# Fitting a minibinder to a FeoA-like domain

A proline in a surface loop marks the binding site on the ferrous iron transporter FeoA-like domain-containing protein from Thermoprotei. It forms a nonpolar patch with nearby leucines, flanked by a strand and an arginine-rich helix.

Target sequence: MRHEKREVRLSDVEEGRIYRIVRIEGTRMVRRRILDLGLLPGLKIKVVRRAPLKDPIEVVAKGNPISIRRAEASYVVLEEVEE

Starting binder, 73 residues: PGEWEYISDDTAIAESGDTLYLLMFELDEDGNEIADLYLFSLEAYLNGQASVTEPVYDLTKEEIDEIMEEVAQ

Backbone model:
Amino acid sequence: MRHEKREVRLSDVEEGRIYRIVRIEGTRMVRRRILDLGLLPGLKIKVVRRAPLKDPIEVVAKGNPISIRRAEASYVVLEEVEE
Amino acid sequence: PGEWEYISDDTAIAESGDTLYLLMFELDEDGNEIADLYLFSLEAYLNGQASVTEPVYDLTKEEIDEIMEEVAQ
Repeated sequence: MRHEKREVRLSDVEEGRIYRIVRIEGTRMVRRRILDLGLLPGLKIKVVRRAPLKDPIEVVAKGNPISIRRAEASYVVLEEVEE
Repeated sequence: PGEWEYISDDTAIAESGDTLYLLMFELDEDGNEIADLYLFSLEAYLNGQASVTEPVYDLTKEEIDEIMEEVAQ
């Protein structure tokens, strides 16, 4: 039986699960903004807070809290960390 | 040392010194491989601040190979 890794967008993930960033989509401007926040491919992240309107999203990466707008988070592609 | 790790088919990273190098690969309109290169200060990142130094856009295949070889030294 093959394990298929499912990709999910940061805008759609649930609190408390750990994911790894596998790529960032969008224009160069969008990618640069996301990278400027400290969200790099290869990092493990965890969603720790969602506001009542689901915007902004707060994640933790390497112990650092990072806030990202939901629209920008839709360009961050993740895979669930299996363990 | 600066060995490159492919995170996905279109993304590779390497650490060399205090710098994290990030390549994001794409195909141009003619199907040729191109990439954008981003540099990060690992120290600034660990202190909770993102620091992306001057990115280099639209690297050609030859430039990608040169950079990957240089960083891996």

All structures here are predicted, and each effect comes from comparing computed interface scores rather than from measurement.

The starting binder lays its sheet across the site. Its L22, M24, Y38 and F40 cover the patch formed by target L35, L40 and P41, while its E26, D36 and D58 pair with target R28 and R31. Every substitution is in the binder, and each variant is built on and compared with the current lead, the best design so far.

## The first strand and the long loop

The first variant combines I7→R with A50→K and is predicted to be strongly deleterious. In the starting design, I7 rests against target V22, P41 and G42, and A50 lies against target D36 and L37. The variant cannot be placed reliably on the target. Long, positive side chains may be unwelcome beside an arginine-rich site, but their separate effects are unknown.

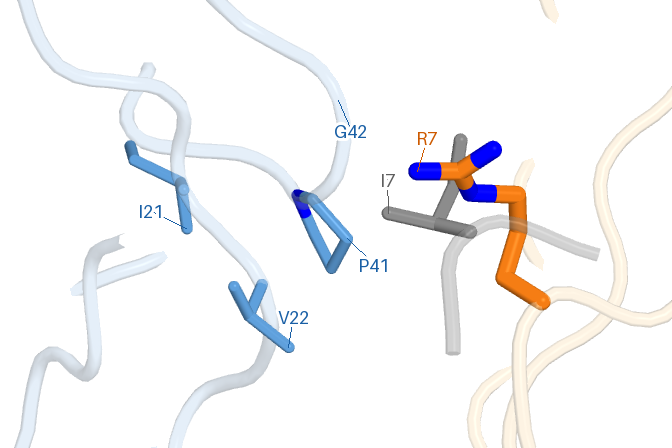
I7→R near target I21, V22, P41 and G42, with the old side chain in gray, the new one in orange and target residues in blue. The close-ups each come from a single predicted structure, whose polar contacts are dashed; the description keeps to bonds found in a majority of the models.

L46→E with V52→I is inferior by the score. Binder L46, in the first helix, only grazes target K62 and N64, whereas V52, in the following loop, sits against target L35 and D36. Isoleucine might crowd that spot, but the variant gives no dependable complex in which to check.

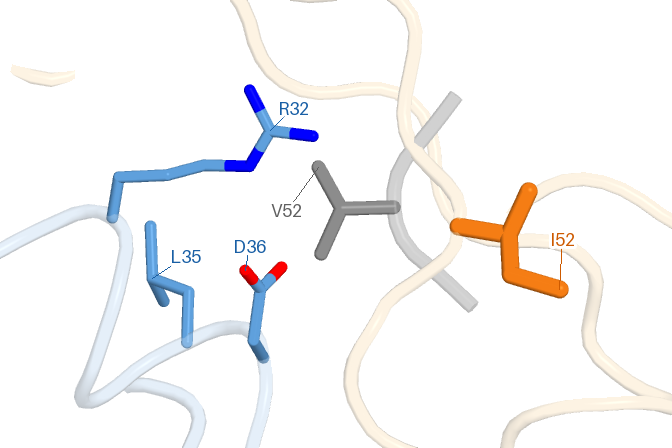
V52→I laid onto the earlier design's pose, beside target R32, L35 and D36.

I7→T with V52→P is predicted to be strongly beneficial. Threonine keeps contact with target V22 and P41, gives up G42, and adds a hydrogen bond to the V22 backbone. It is branched like isoleucine but carries a hydroxyl, which plausibly suits a strand offering both nonpolar surface and backbone partners. Proline retains valine's contacts with target L35 and D36 and may stiffen the loop. Nearby, binder S8 gains packing against target V22, and binder S51 gains a hydrogen bond to target D36. Either substitution could account for the improvement, and both pass into the current lead.

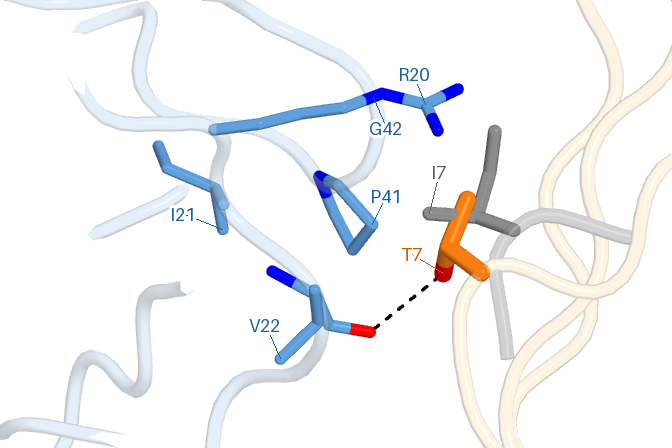
I7→T beside target R20, I21, V22, P41 and G42.

## The sheet over the nonpolar patch

Pairing the reversion T7→I with T11→A gives a variant far inferior by the score. Isoleucine lacks the hydroxyl that can bond to target V22, and alanine shortens a second-strand side chain that leans on target P41. Both losses could matter, although the variant's position on the target is uncertain.

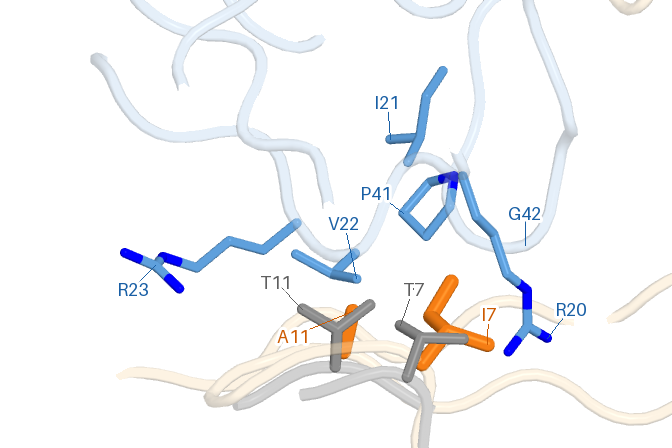
T7→I and T11→A overlaid on the earlier pose, with target R20, I21, V22, R23, P41 and G42.

Q49→Y with D58→E is predicted to be highly deleterious. Neither residue at loop position 49 makes a lasting target contact, and glutamate preserves the salt bridge from position 58 to target R28. The hydrogen bond between binder S51 and target D36 disappears, suggesting a disturbed loop, but contacts at the substituted positions do not explain the decline.

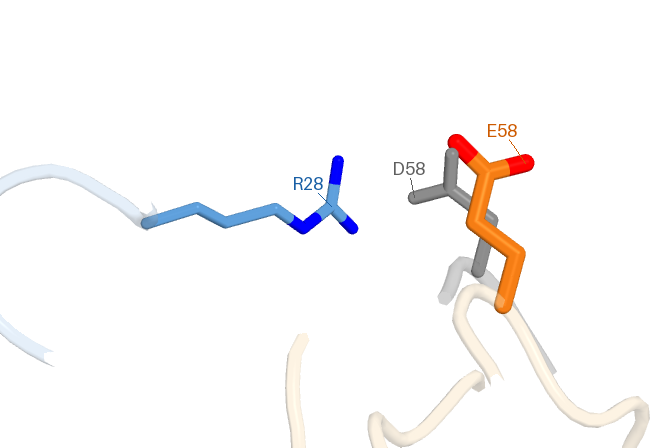
D58→E next to target R28.

When T11→V accompanies Q49→Y, the result is again far inferior by the score. Valine is close to threonine in size but replaces its hydroxyl with a methyl group, here beside target P41. No trustworthy complex emerges, and the effect cannot be separated from that of the tyrosine, even though binder Q49 has no regular target partner.

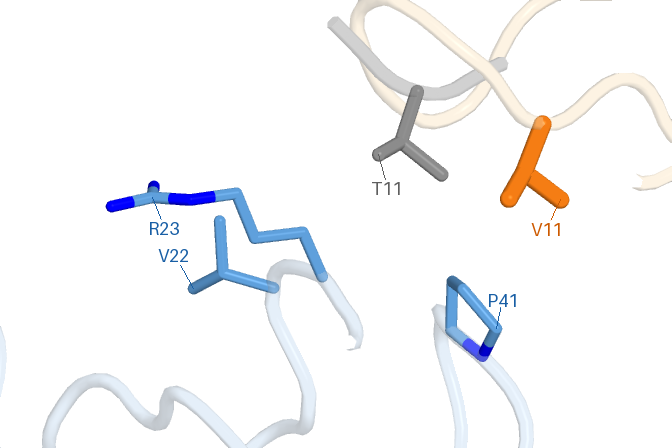
T11→V near target V22, R23 and P41.

E5→Y with L22→V is predicted to be deleterious. Tyrosine forfeits the first-strand salt bridge to target R20 and finds no stable replacement. On the third strand, leucine spans target L35 and P41, while the shorter valine reaches only P41. Binder I13 gains contact with target P41, but binder P52 loses target L35. The lost charge pair and the thinner coverage of the patch are both plausible causes.

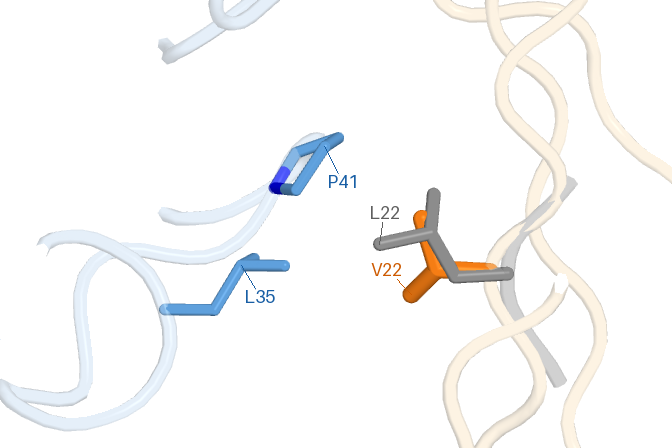
L22→V beside target L35 and P41.

A variant carrying S8→W and the reversion P52→V is greatly inferior by the score. The small binder S8 fits against target V22 and bonds to its backbone, while P52 meets target L35 and D36. Tryptophan may be too bulky for the serine's niche, and valine may relax the loop. Both ideas remain inferences, since the variant has no well-defined placement.

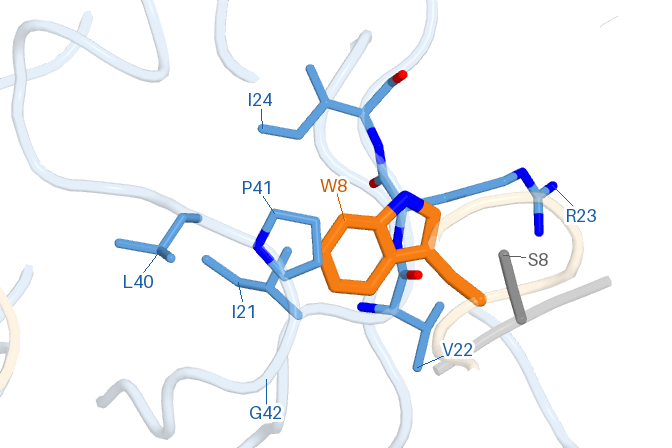
S8→W superimposed on the earlier pose, among target I21, V22, R23, I24, L40, P41 and G42.

## The polar borders of the site

L46→N with P55→S is predicted to be beneficial. Position 46 remains only marginally in touch with target K62. On the fifth strand, serine replaces proline's packing against target R32 with a hydrogen bond. A hydroxyl suits an arginine partner, and removing proline may also ease the strand's geometry, although neither substitution is tested alone.

Elsewhere, binder S51 trades its hydrogen bond to target D36 for packing, binder T7 loses target P41, and binder F40 loses target L35. This variant becomes the current lead, carrying N46 and S55 alongside T7 and P52.

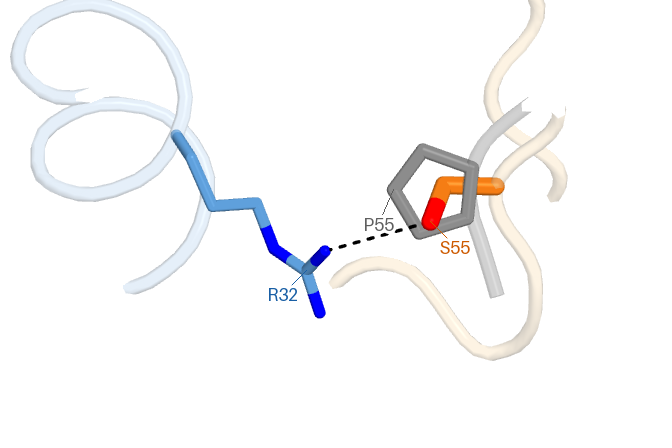
P55→S next to target R32.

T11→V with S16→V is far inferior by the score. V11 still touches target P41, and position 16 stays out of steady contact, yet the binder shifts on the target. Its E5 loses target R20, and its T7 loses both packing and hydrogen bonding with target V22. New contacts join binder D10, E26 and D36 to target R31, R28 and R32, respectively, but apparently do not make up for those lost along the first strand.

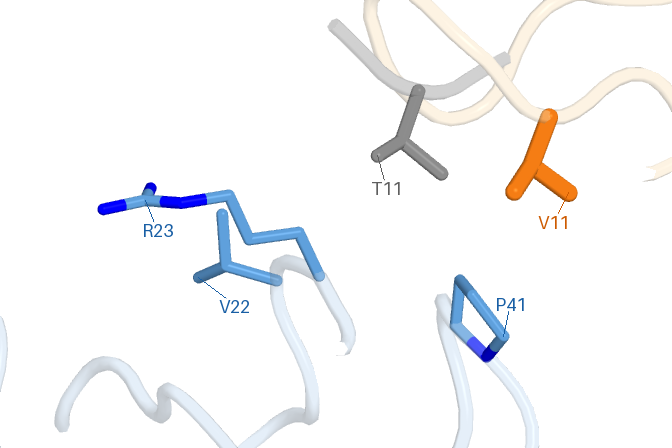
T11→V with target V22, R23 and P41.

The combination of S8→N and F40→Y is predicted to be strongly deleterious. Asparagine keeps the hydrogen bond to the target V22 backbone but loses serine's packing against V22 and R23. Tyrosine, on the fourth strand, still meets target L40 and adds a hydrogen bond to the target L35 backbone. The binder shifts here too, with the same exchange of E5 and T7 contacts for contacts with the target's helix arginines. An added hydrogen bond evidently need not help when the wider fit changes.

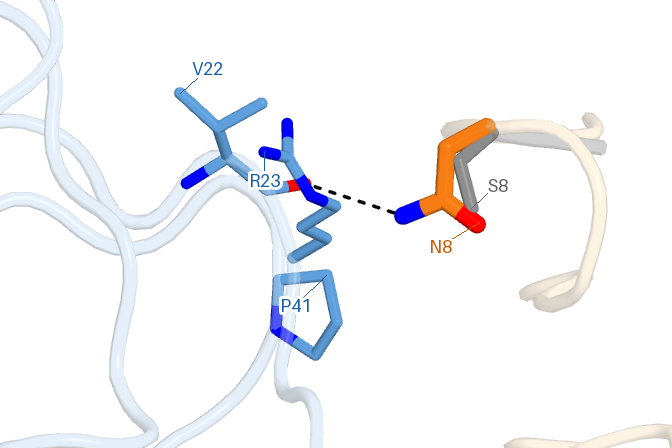
S8→N near target V22, R23 and P41, with the old binder laid onto the new pose.

T7→I together with P52→L is inferior by the score. Isoleucine regains target P41 but sacrifices the hydrogen bond to the V22 backbone. Proline in the current lead touches target R32 and L35, whereas leucine touches only R32. Binder F40 recovers target L35, and binder S51 parts from target D36. The result supports the pairing of T7 and P52 without showing which matters more.

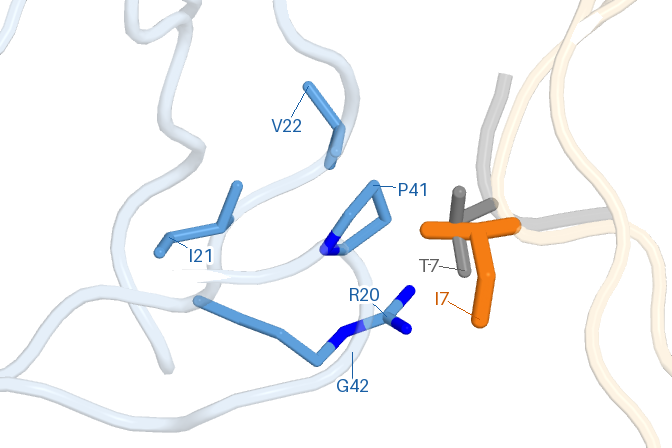
T7→I beside target R20, I21, V22, P41 and G42.

For T11→V with V56→Y, the predicted effect is severely deleterious. Binder T11 lies on target P41, V56 has no consistent target partner, and the variant's binding mode is unresolved. Every variant containing V11 falls far behind, each with a different companion substitution. This points to a role for the threonine hydroxyl, though the contacts do not reveal one.

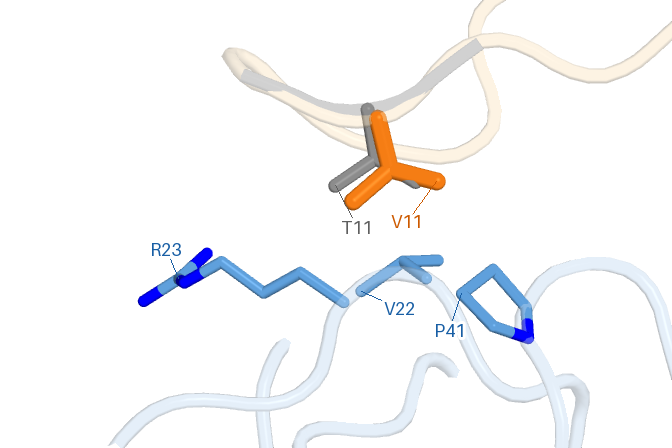
T11→V laid onto the earlier pose, near target V22, R23 and P41.

D10→Q with D36→Q is far inferior by the score. Loop position 10 merely brushes target R23 with either side chain. Binder D36, on the fourth strand, forms salt bridges with target R28 and R31, and glutamine keeps only faint contact with them. Losing the negative charge beside these arginines is the likeliest explanation, although both substitutions make the binder less acidic.

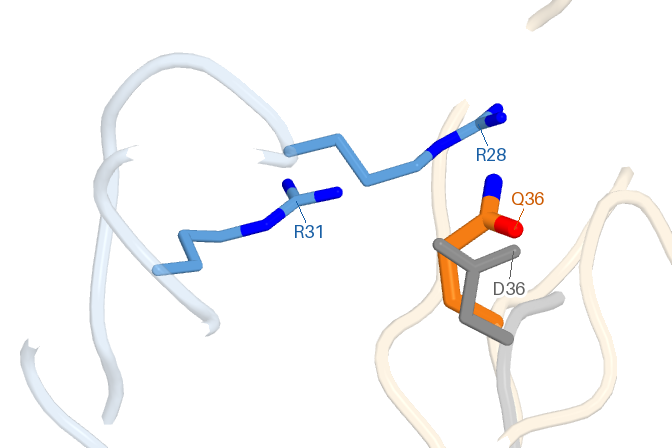
D36→Q beside target R28 and R31.

## The binder helix and its adjoining loop

Y45→A with A50→L is predicted to be deleterious. From the first helix, tyrosine reaches target L40, L43 and K62, and alanine holds none of these contacts. Leucine at position 50 settles against target G38, which alanine only skims, while binder P52 loses target R32. The added loop contact probably cannot replace the broad surface of the aromatic ring.

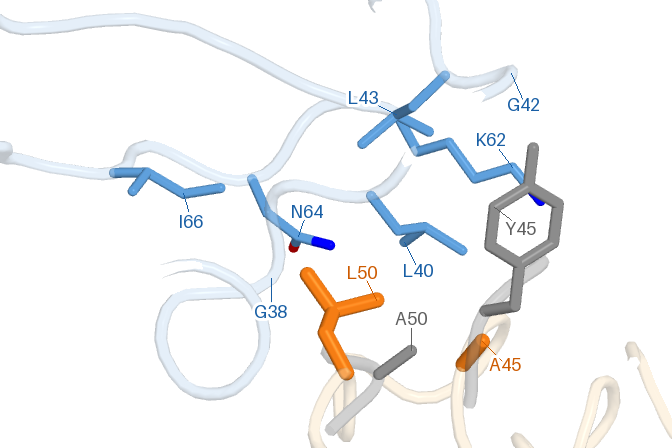
Y45→A and A50→L among target G38, L40, G42, L43, K62, N64 and I66.

A50→P with D58→E is predicted to be roughly neutral. Proline rests against target G38, and glutamate maintains the salt bridge to target R28. Binder Y45 gains packing with target G38 and a hydrogen bond to its backbone, and binder F40 regains target L35. Meanwhile, binder M24, S51 and P52 lose target P41, D36 and L35, respectively, so gains and losses may cancel. The tolerance of E58 here suggests that Y49 was the greater problem in their earlier pairing, though the backgrounds differ. The current lead is retained.

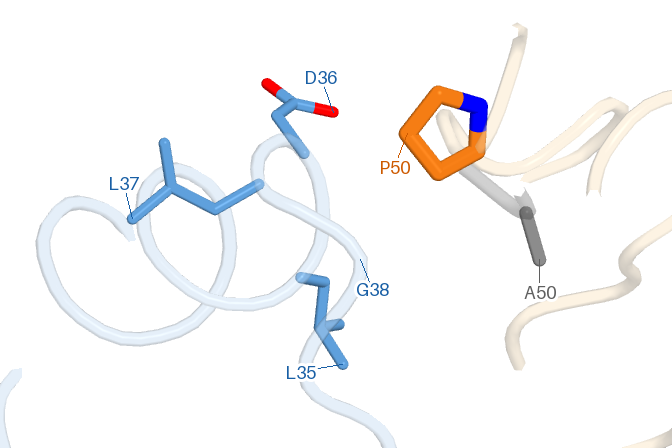
A50→P near target L35, D36, L37 and G38.

## The whole interface

The best design carries I7→T, L46→N, V52→P and P55→S. It is far superior to the start by the score, and its interface is predicted with confidence.

Final binder: PGEWEYTSDDTAIAESGDTLYLLMFELDEDGNEIADLYLFSLEAYNNGQASPTESVYDLTKEEIDEIMEEVAQ

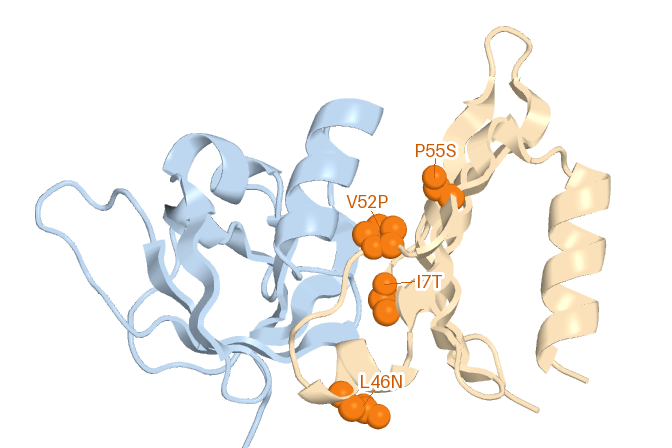
The final complex, with the target in pale blue, the binder in pale orange and side chains that differ from the start as orange spheres.

The predictions favor a nonpolar center with closely fitted polar borders. Binder I13, L22, M24, Y38 and F40 cover the target's L35, L40 and P41 patch, and the aromatic Y45 extends that cover to target L43 and K62. Small hydroxyl-bearing residues are preferred around it: T7 and S8 against the target V22 backbone, T11 beside target P41, and S55, which joins Y57 in bonding to target R32. Proline is favored at binder position 52, against the target helix, and asparagine is accommodated at the peripheral position 46. Acidic side chains meet the other arginines, with binder E5 facing target R20 and binder E26, D36 and D58 facing target R28 and R31.

Because the substitutions come in pairs, advice on any single position is provisional. The predictions weigh against neutralizing the acids that pair with arginines, shortening binder L22 or Y45, enlarging S8, replacing T11, and introducing tyrosine at position 49 or positive charges at positions 7 and 50. They also disfavor extra contacts with the target helix when these come at the expense of the first strand's contacts with target R20 and V22.